# Side-chain changes in a minibinder against phycobiliprotein beta chain

The target is the phycobiliprotein beta chain.

Target sequence: MRDAVTSLIKNYDVAGRYFDRNAIESLKSYFESGTQRVQAAKAINANAAAIVKQTGSKLFDEQPELIRPGGNAYTTRRYAACLRDLDYYLRYATYAIVAGSMDVLDERVLQGLRETYNSLGVPIGPTVRGIQIMKEIVKEQLGAAGIPNTSFVDEPFDYMTRELGEKDI

Starting binder: MSESVERLVQAIRELRRAIEEAQEDPDFENFLETLKFFVRPTVRLMKRLMRRYGGEFSEEERERLKEAIRDFLRVARIVLELD

Co-folded model of the target and the binder:
């Protein structure tokens, strides 16, 4: 999936299209949506630590076995690594939100991650659940901050969980 | 100047202001990396718009667009650390 800028350029270059009212409107819409995406990304960035902490807390409340003996987040070191992973996913989701494209997720997050997690024994199910919890917390915080259209926020999180989990089901 | 082009110019100006306001935030340095994911492709789009389609605008429209883009590029330079 390509970013919105690349799609605009290719549509008008490859097709040999006239530069017309539809092109002007598409460019206007790109810049207007960019304002909204920048504001959302700014709010997420300002609250990133709280979002990660709340995500982890909710995940471990739901699945307390993760932080008990034998769990993948048991020990101070493993707990901290889980939160670092959640921060990593939030960071790259935020990049995708502001870019308007999933390409950064394919290139930097998802390439080979499933195979790596399987070989290290990292459970994919809790990871998928953690990313979905994070999406809902982000949407709640954006709503509370007065950012009314959060539908573009769903895509990076849903994309990551679909690519990590859907191929098993 | 057409109303469609005037609205395009205003959308660019509003976007510039949003990035400019982000620069005034105490957390701006922590937001720089994220902002590059938007600013870099947007600068490419603006340059390509004028290079490939600048001739499709009237002289007045072209000058208004160039001014708005130039103002955006000043703000973008800070984000991208290009100069």
């Amino acid at each position: 999936m390509r970013d919105a800028v690349t799609s605009l350029i290719k549509n008008y270059d490859v097709a040999g299209r006239y530069f017309d009212r539809n092109a002007i409107e598409s460019l206007k819409s790109y810049f207007e949506s960019g304002t909204q995406r920048v504001q959302a990304a700014k709010a997420i960035n300002a609250n990133a630590a709280a979002i990660v902490k709340q995500t982890g807390s909710k995940l471990f409340d739901e699945q307390p076995e993760l932080i008990r003996p034998g769990g993948n987040a048991y020990t101070t070191r493993r707990y901290a690594a889980c939160l670092r992973d959640l921060d990593y996913y939030l960071r790259y989701a935020t990049y995708a939100i502001v870019a308007g494209s999933m390409d950064v997720l394919d290139e930097r997050v998802l390439q080979g991650l499933r195979e790596t997690y399987n070989s290290l024994g990292v459970p994919i199910g809790p990871t998928v659940r953690g990313i979905q919890i994070m999406k809902e917390i982000v949407k709640e915080q954006l709503g509370a901050a007065g950012i009314p259209n959060t539908s573009f926020v769903d895509e990076p999180f849903d994309y990551m969980t679909r690519e990590l989990g859907e191929k098993d089901i | 100047m057409s109303e469609s082009v005037e609205r395009l110019v205003q959308a660019i100006r509003e976007l510039r202001r949003a990035i400019e306001e982000a620069q005034e935030d105490p957390d701006f340095e922590n937001f720089l990396e994220t902002l590059k994911f938007f600013v870099r492709p947007t600068v490419r789009l603006m340059k390509r718009l004028m290079r490939r389609y600048g001739g499709e605008f009237s002289e007045e429209e072209r000058e208004r667009l160039k001014e708005a883009i130039r103002d955006f590029l000043r703000v973008a330079r800070i984000v991208l650390e290009l100069d």

All structures and effects on binding described here are a model's predictions, not measurements.

## Step 1: A18S/F57D

Binder A18 grazes target T35, while binder F57, in a loop, rests on target F19. Predicted binding is essentially unchanged, so the starting design remains the running best. S18 brushes target T35, V38 and Q39, and both D57 and binder Y53 lose touch with F19, suggesting that these aromatic contacts are dispensable.

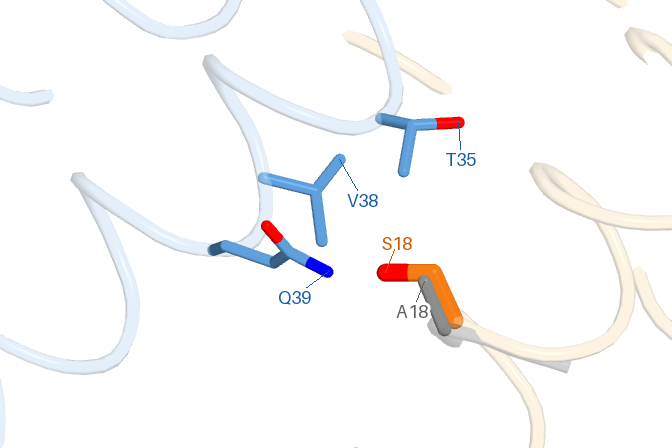
A18S beside target T35, V38 and Q39, with the old side chain gray, the new one orange and target residues blue. Throughout, dashed lines are the polar contacts of just the one model drawn; some don't hold up in repeat predictions, and the text doesn't count them.

## Step 2: L35A/R52Q

In the binder's second helix, L35 lies against target V38, and R52 forms a salt bridge with target D13. The modelled interaction holds level, and the changes are dropped. Neither new residue keeps a steady target contact, so neither original contact appears essential.

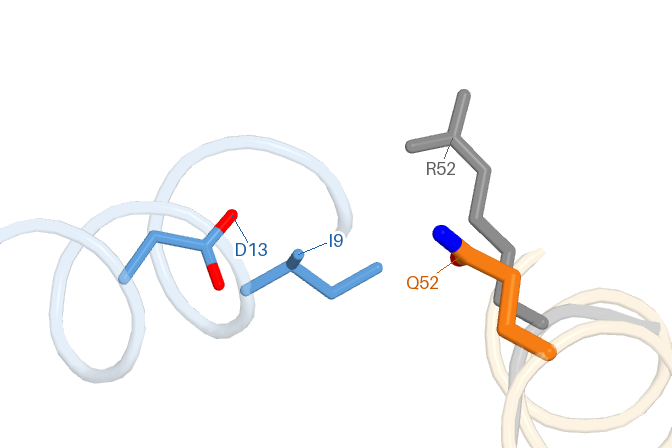
R52Q with target I9 and D13.

## Step 3: L8R/F57S

Binder L8, in the first helix, nestles among target I24, L27, K28 and F31, while binder F57 touches target F19. The pair is predicted to impair binding severely and is discarded. The model cannot place this variant reliably. Since F57 was replaceable in step 1, the likelier cause is arginine's charge entering a largely hydrophobic patch.

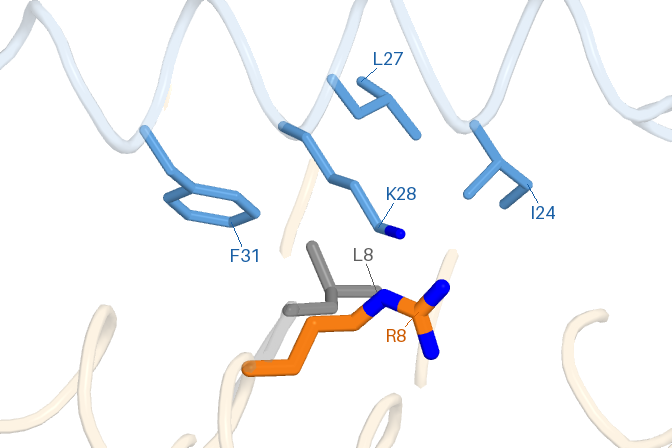
L8R with target I24, L27, K28 and F31.

## Step 4: R48K

Binder R48 leans on target I9 and pairs with the charge of target D13. Lysine makes no appreciable difference to predicted binding and is not kept. It retains the I9 contact but loses the salt bridge, which presumably contributes little.

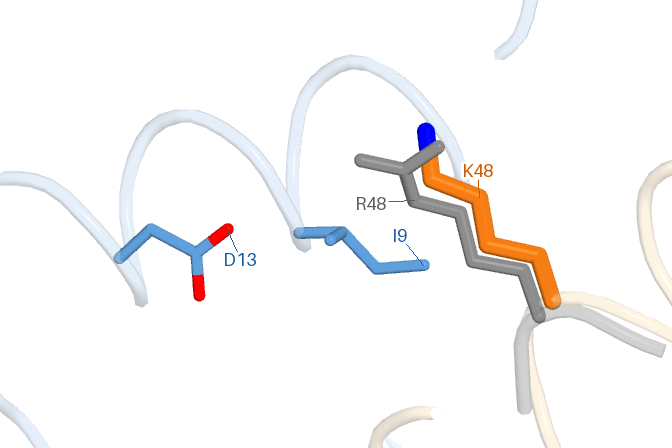
R48K with target I9 and D13.

## Step 5: M46Y/R48M

Binder M46 touches target F31, and binder R48 contacts target I9 and D13. The modelled complex is about as stable as before, so the running best stands. Y46 finds no lasting partner, M48 lies against target I9 and F19, and binder T42 and L45 lose target Y30. New hydrogen bonds from binder S2 and S4 may offset the losses.

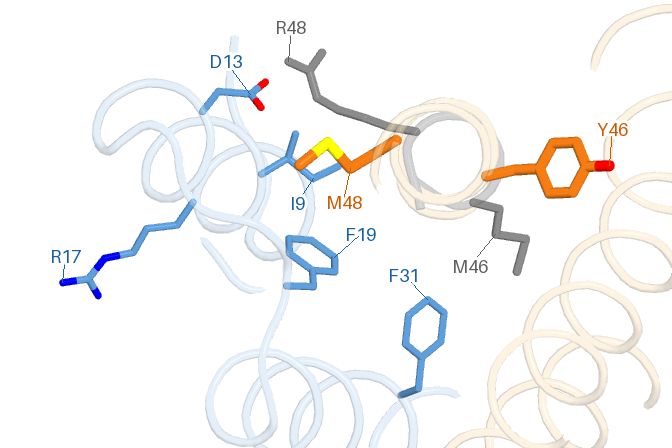
M46Y/R48M with target I9, D13, F19 and F31.

## Step 6: L8I/L15F

Binder L8 sits in the patch around target L27 and F31, and binder L15 lies over target G34 and T35. The modelled interaction gets much weaker, and both leucines stay. No dependable binding pose emerges. Isoleucine's branching near the backbone may fit poorly, or phenylalanine may be too large for the close approach over glycine.

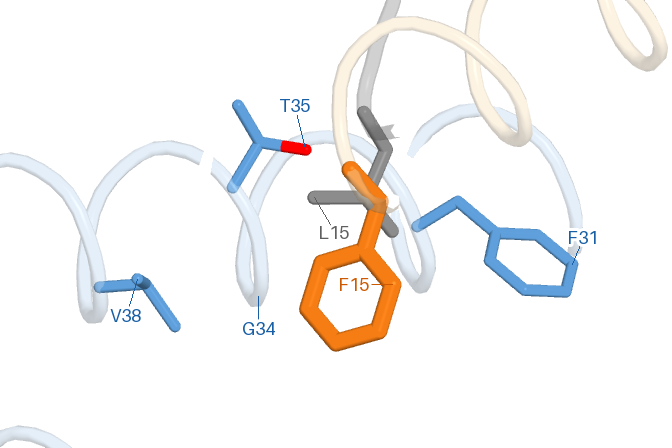
L15F with target F31, G34, T35 and V38.

## Step 7: N30D/L45V

Binder N30 only skims target N45, whereas binder L45 contacts target V5, L27, Y30 and F31. Predicted binding stays about the same, and the pair is set aside. D30 remains peripheral, and the shorter V45 keeps only target V5 and F31. Binder L49 now also reaches F31, perhaps compensating.

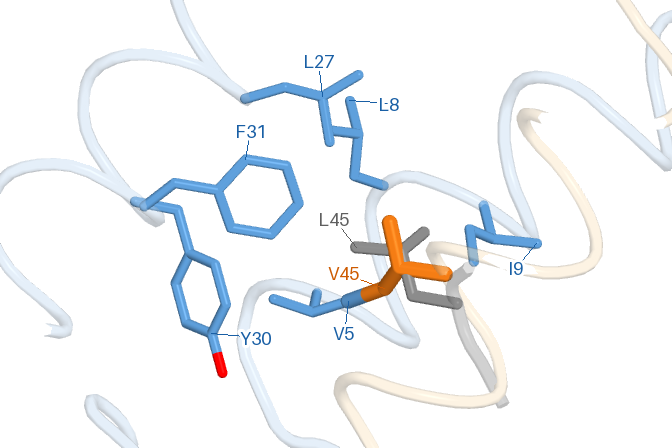
L45V with target V5, L27, Y30 and F31.

## Step 8: F38Q

Binder F38, in the second helix, is surrounded by target Y30, G34, V38 and V98. Glutamine is predicted to improve binding, and this design becomes the running best. Q38 keeps only V38 and V98, while binder R52 gains contact with target Y18 and a backbone hydrogen bond to target F19. A slimmer, flexible side chain may let the binder settle better than the rigid ring does.

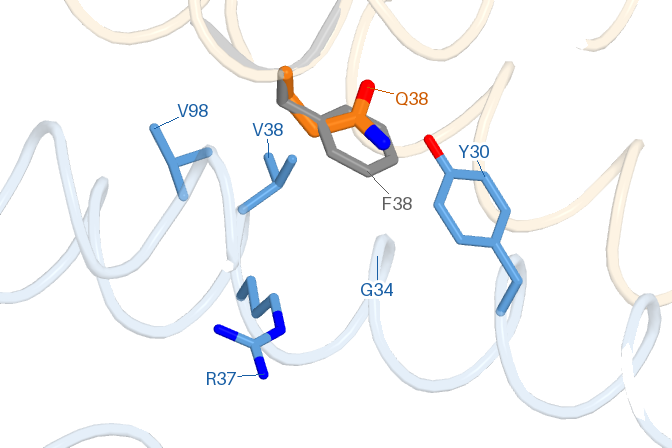
F38Q with target Y30, G34, V38 and V98.

## Step 9: A11I/L35I

Binder A11 faces target K28, and binder L35 meets target V38. Together the changes are predicted to destabilize the complex greatly, so neither is carried forward. I11 touches target K28, F31 and E32, while I35 retains V38. The added contacts do not explain the loss, though isoleucine may be too bulky where alanine allowed the helices to sit close.

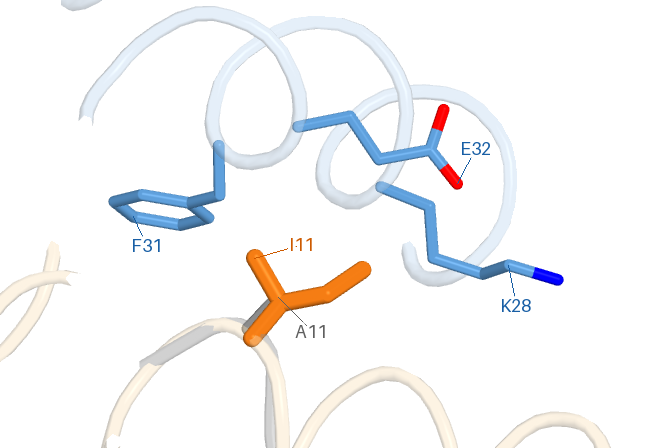
A11I with target K28, F31 and E32.

## Step 10: L8M/P41A

Binder L8 contacts target I24, L27, K28 and F31, and binder P41, within the second helix, touches target V5. The modelled interaction gets stronger, and both changes join Q38 in the running best.

The binder shifts, placing M8 against target K28 and F31 and A41 against target A99. Binder S4 gains a hydrogen bond to K28, and binder R7 a salt bridge with target E32. Methionine's unbranched hydrophobic chain may adapt well here, and removing proline may regularize the helix, but their contributions cannot be separated.

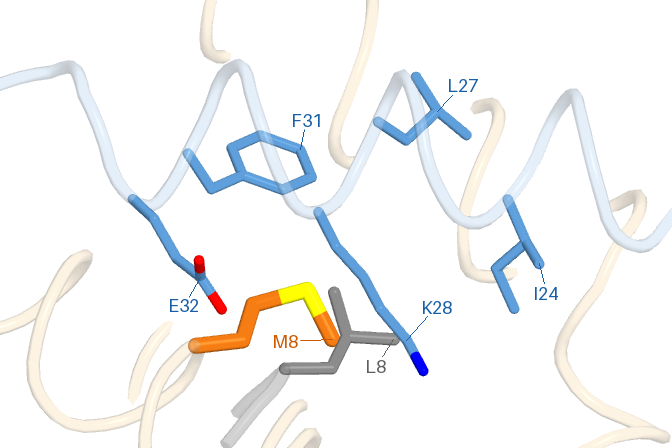
L8M with target I24, L27, K28, F31 and E32.

## Step 11: L45M/L49I

Binder L45 and L49 both lie against target L27 and F31, with L45 also reaching target Y30. The swaps have little effect on predicted binding and are not adopted. Both new residues preserve these contacts, suggesting that the patch accepts several hydrophobic shapes.

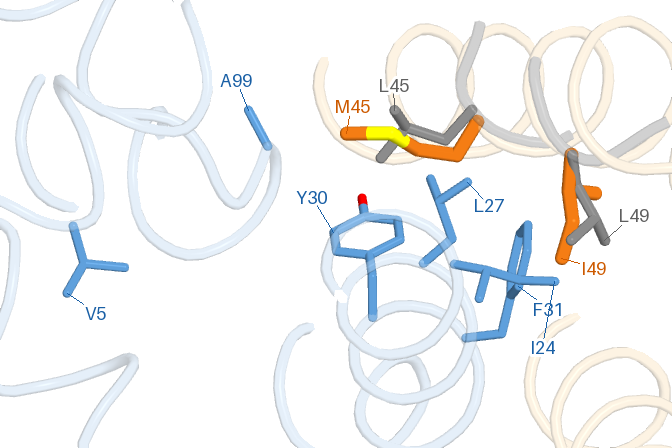
L45M/L49I with target L27, Y30 and F31.

## Step 12: R7W/F31H

Binder R7 forms the salt bridge with target E32, and binder F31 covers target V38, A41, K42 and N45. Predicted binding is sharply impaired, leaving the running best in place. The model finds no trustworthy arrangement for the complex. Tryptophan cannot pair with glutamate's charge, and histidine offers a smaller, more polar ring, so either change could be responsible.

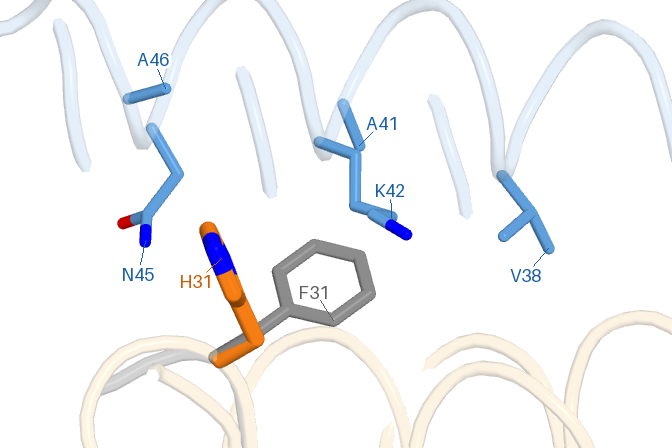
F31H, laid onto the earlier design's pose, with target V38, A41, K42 and N45.

## Step 13: L15I/Q38E

Binder L15 rests on target G34 and makes a hydrogen bond involving backbone with target T35. Binder Q38 hydrogen-bonds to the backbone of target G34 and touches target V98. The pair is predicted to destabilize the complex and is rejected.

I15 contacts target F31 and G34 but loses the T35 bond. E38 touches target V38 and V98 and bonds to target Y30 instead of G34. Burying a charge near valines may be costly, although I15 could share the blame.

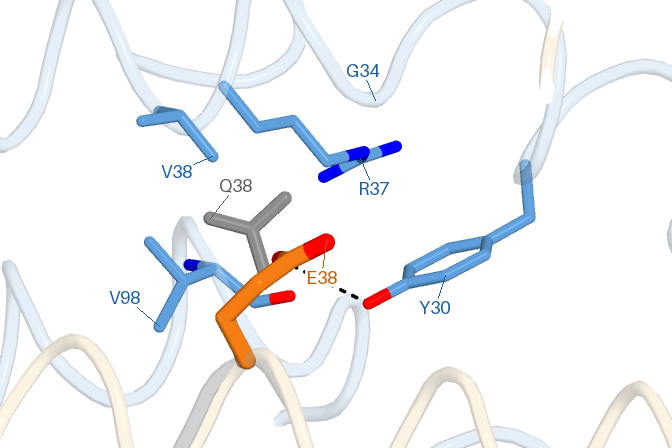
Q38E with target Y30, G34, V38 and V98.

## Step 14: F31Y/E56Q

Binder F31 spans target V38, A41, K42 and N45, while binder E56 touches target I24. These changes are predicted to improve binding, and both enter the running best.

Y31 keeps A41, K42 and N45, and Q56 barely reaches I24. Binder T34 gains contact with target A41 and a hydrogen bond to target N45. Tyrosine may suit this partly polar surface by adding a hydroxyl to a full-sized ring, though removing the charge at 56 may also matter.

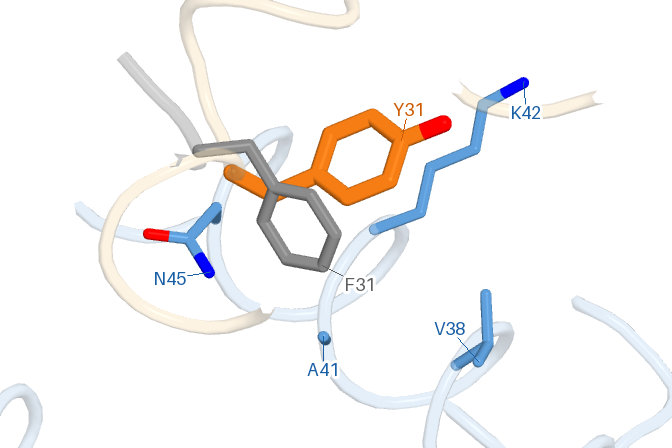
F31Y with target V38, A41, K42 and N45.

## Step 15: A18V/D25N

Binder A18 sits against target T35, and binder D25, in the loop between the first two helices, forms a salt bridge with target K42. The modelled interaction weakens, so neither change is kept. V18 adds contact with target V38, but neutral N25 hardly touches K42, and binder Y31 and T34 lose target A41. The missing charge pair, valine's extra bulk or both may unsettle this end of the interface.

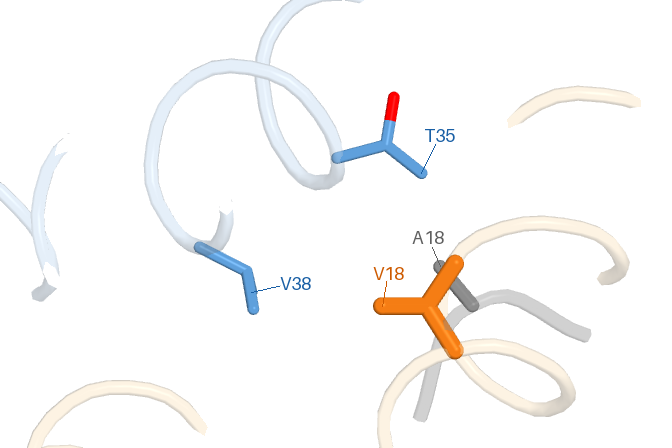
A18V with target T35 and V38.

## Step 16: V9I/Q38L

Binder V9 has no consistent target contact. Binder Q38 bonds to the backbone of target G34 and lies against target R37 and V98. Predicted binding is about equal, and the running best is retained. I9 likewise lacks a partner, while L38 touches target R37, V38 and V98 without the hydrogen bond. Moderate size and lack of charge may matter more here than that bond.

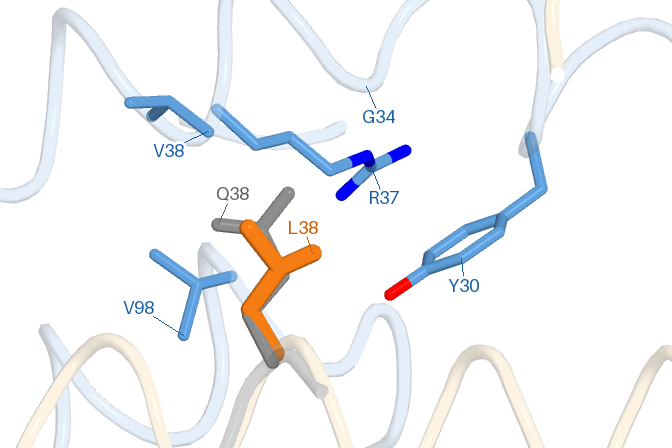
Q38L with target G34, R37, V38 and V98.

## The resulting design

The best design overall comes from step 14 and carries L8M/F31Y/F38Q/P41A/E56Q. It is predicted to bind far more strongly than the starting design, with a confidently modelled interface.

Final binder: MSESVERMVQAIRELRRAIEEAQEDPDFENYLETLKFQVRATVRLMKRLMRRYGGQFSEEERERLKEAIRDFLRVARIVLELD

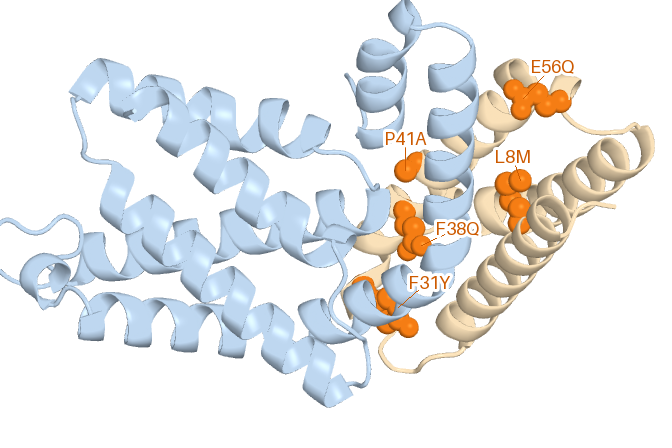
The final complex, with the target pale blue, the binder pale orange and side chains that differ from the start as orange spheres.

## What this target wants

The predictions favor hydrophobic side chains around target L27, Y30 and F31, supplied by binder M8, I12, L45 and L49, with some freedom of shape at 45 and 49. They also favor a medium-sized, uncharged residue at binder 38, near target G34 and V98; F38Q is the only predicted gain traced to a single change.

Evidence from paired changes supports alanine at binder 11 and 41, leucine at 15, and a large aromatic ring at 31 against target A41, K42 and N45. Binder R7 and D25, which pair with target E32 and K42, appear worth preserving, whereas the starting salt bridges to target D13 look optional.

The same paired evidence argues tentatively against arginine or isoleucine at binder 8, extra bulk at 11 or 15, histidine at 31 and negative charge at 38. Overall, the predictions favor side chains that fit closely over those that simply touch more of the target.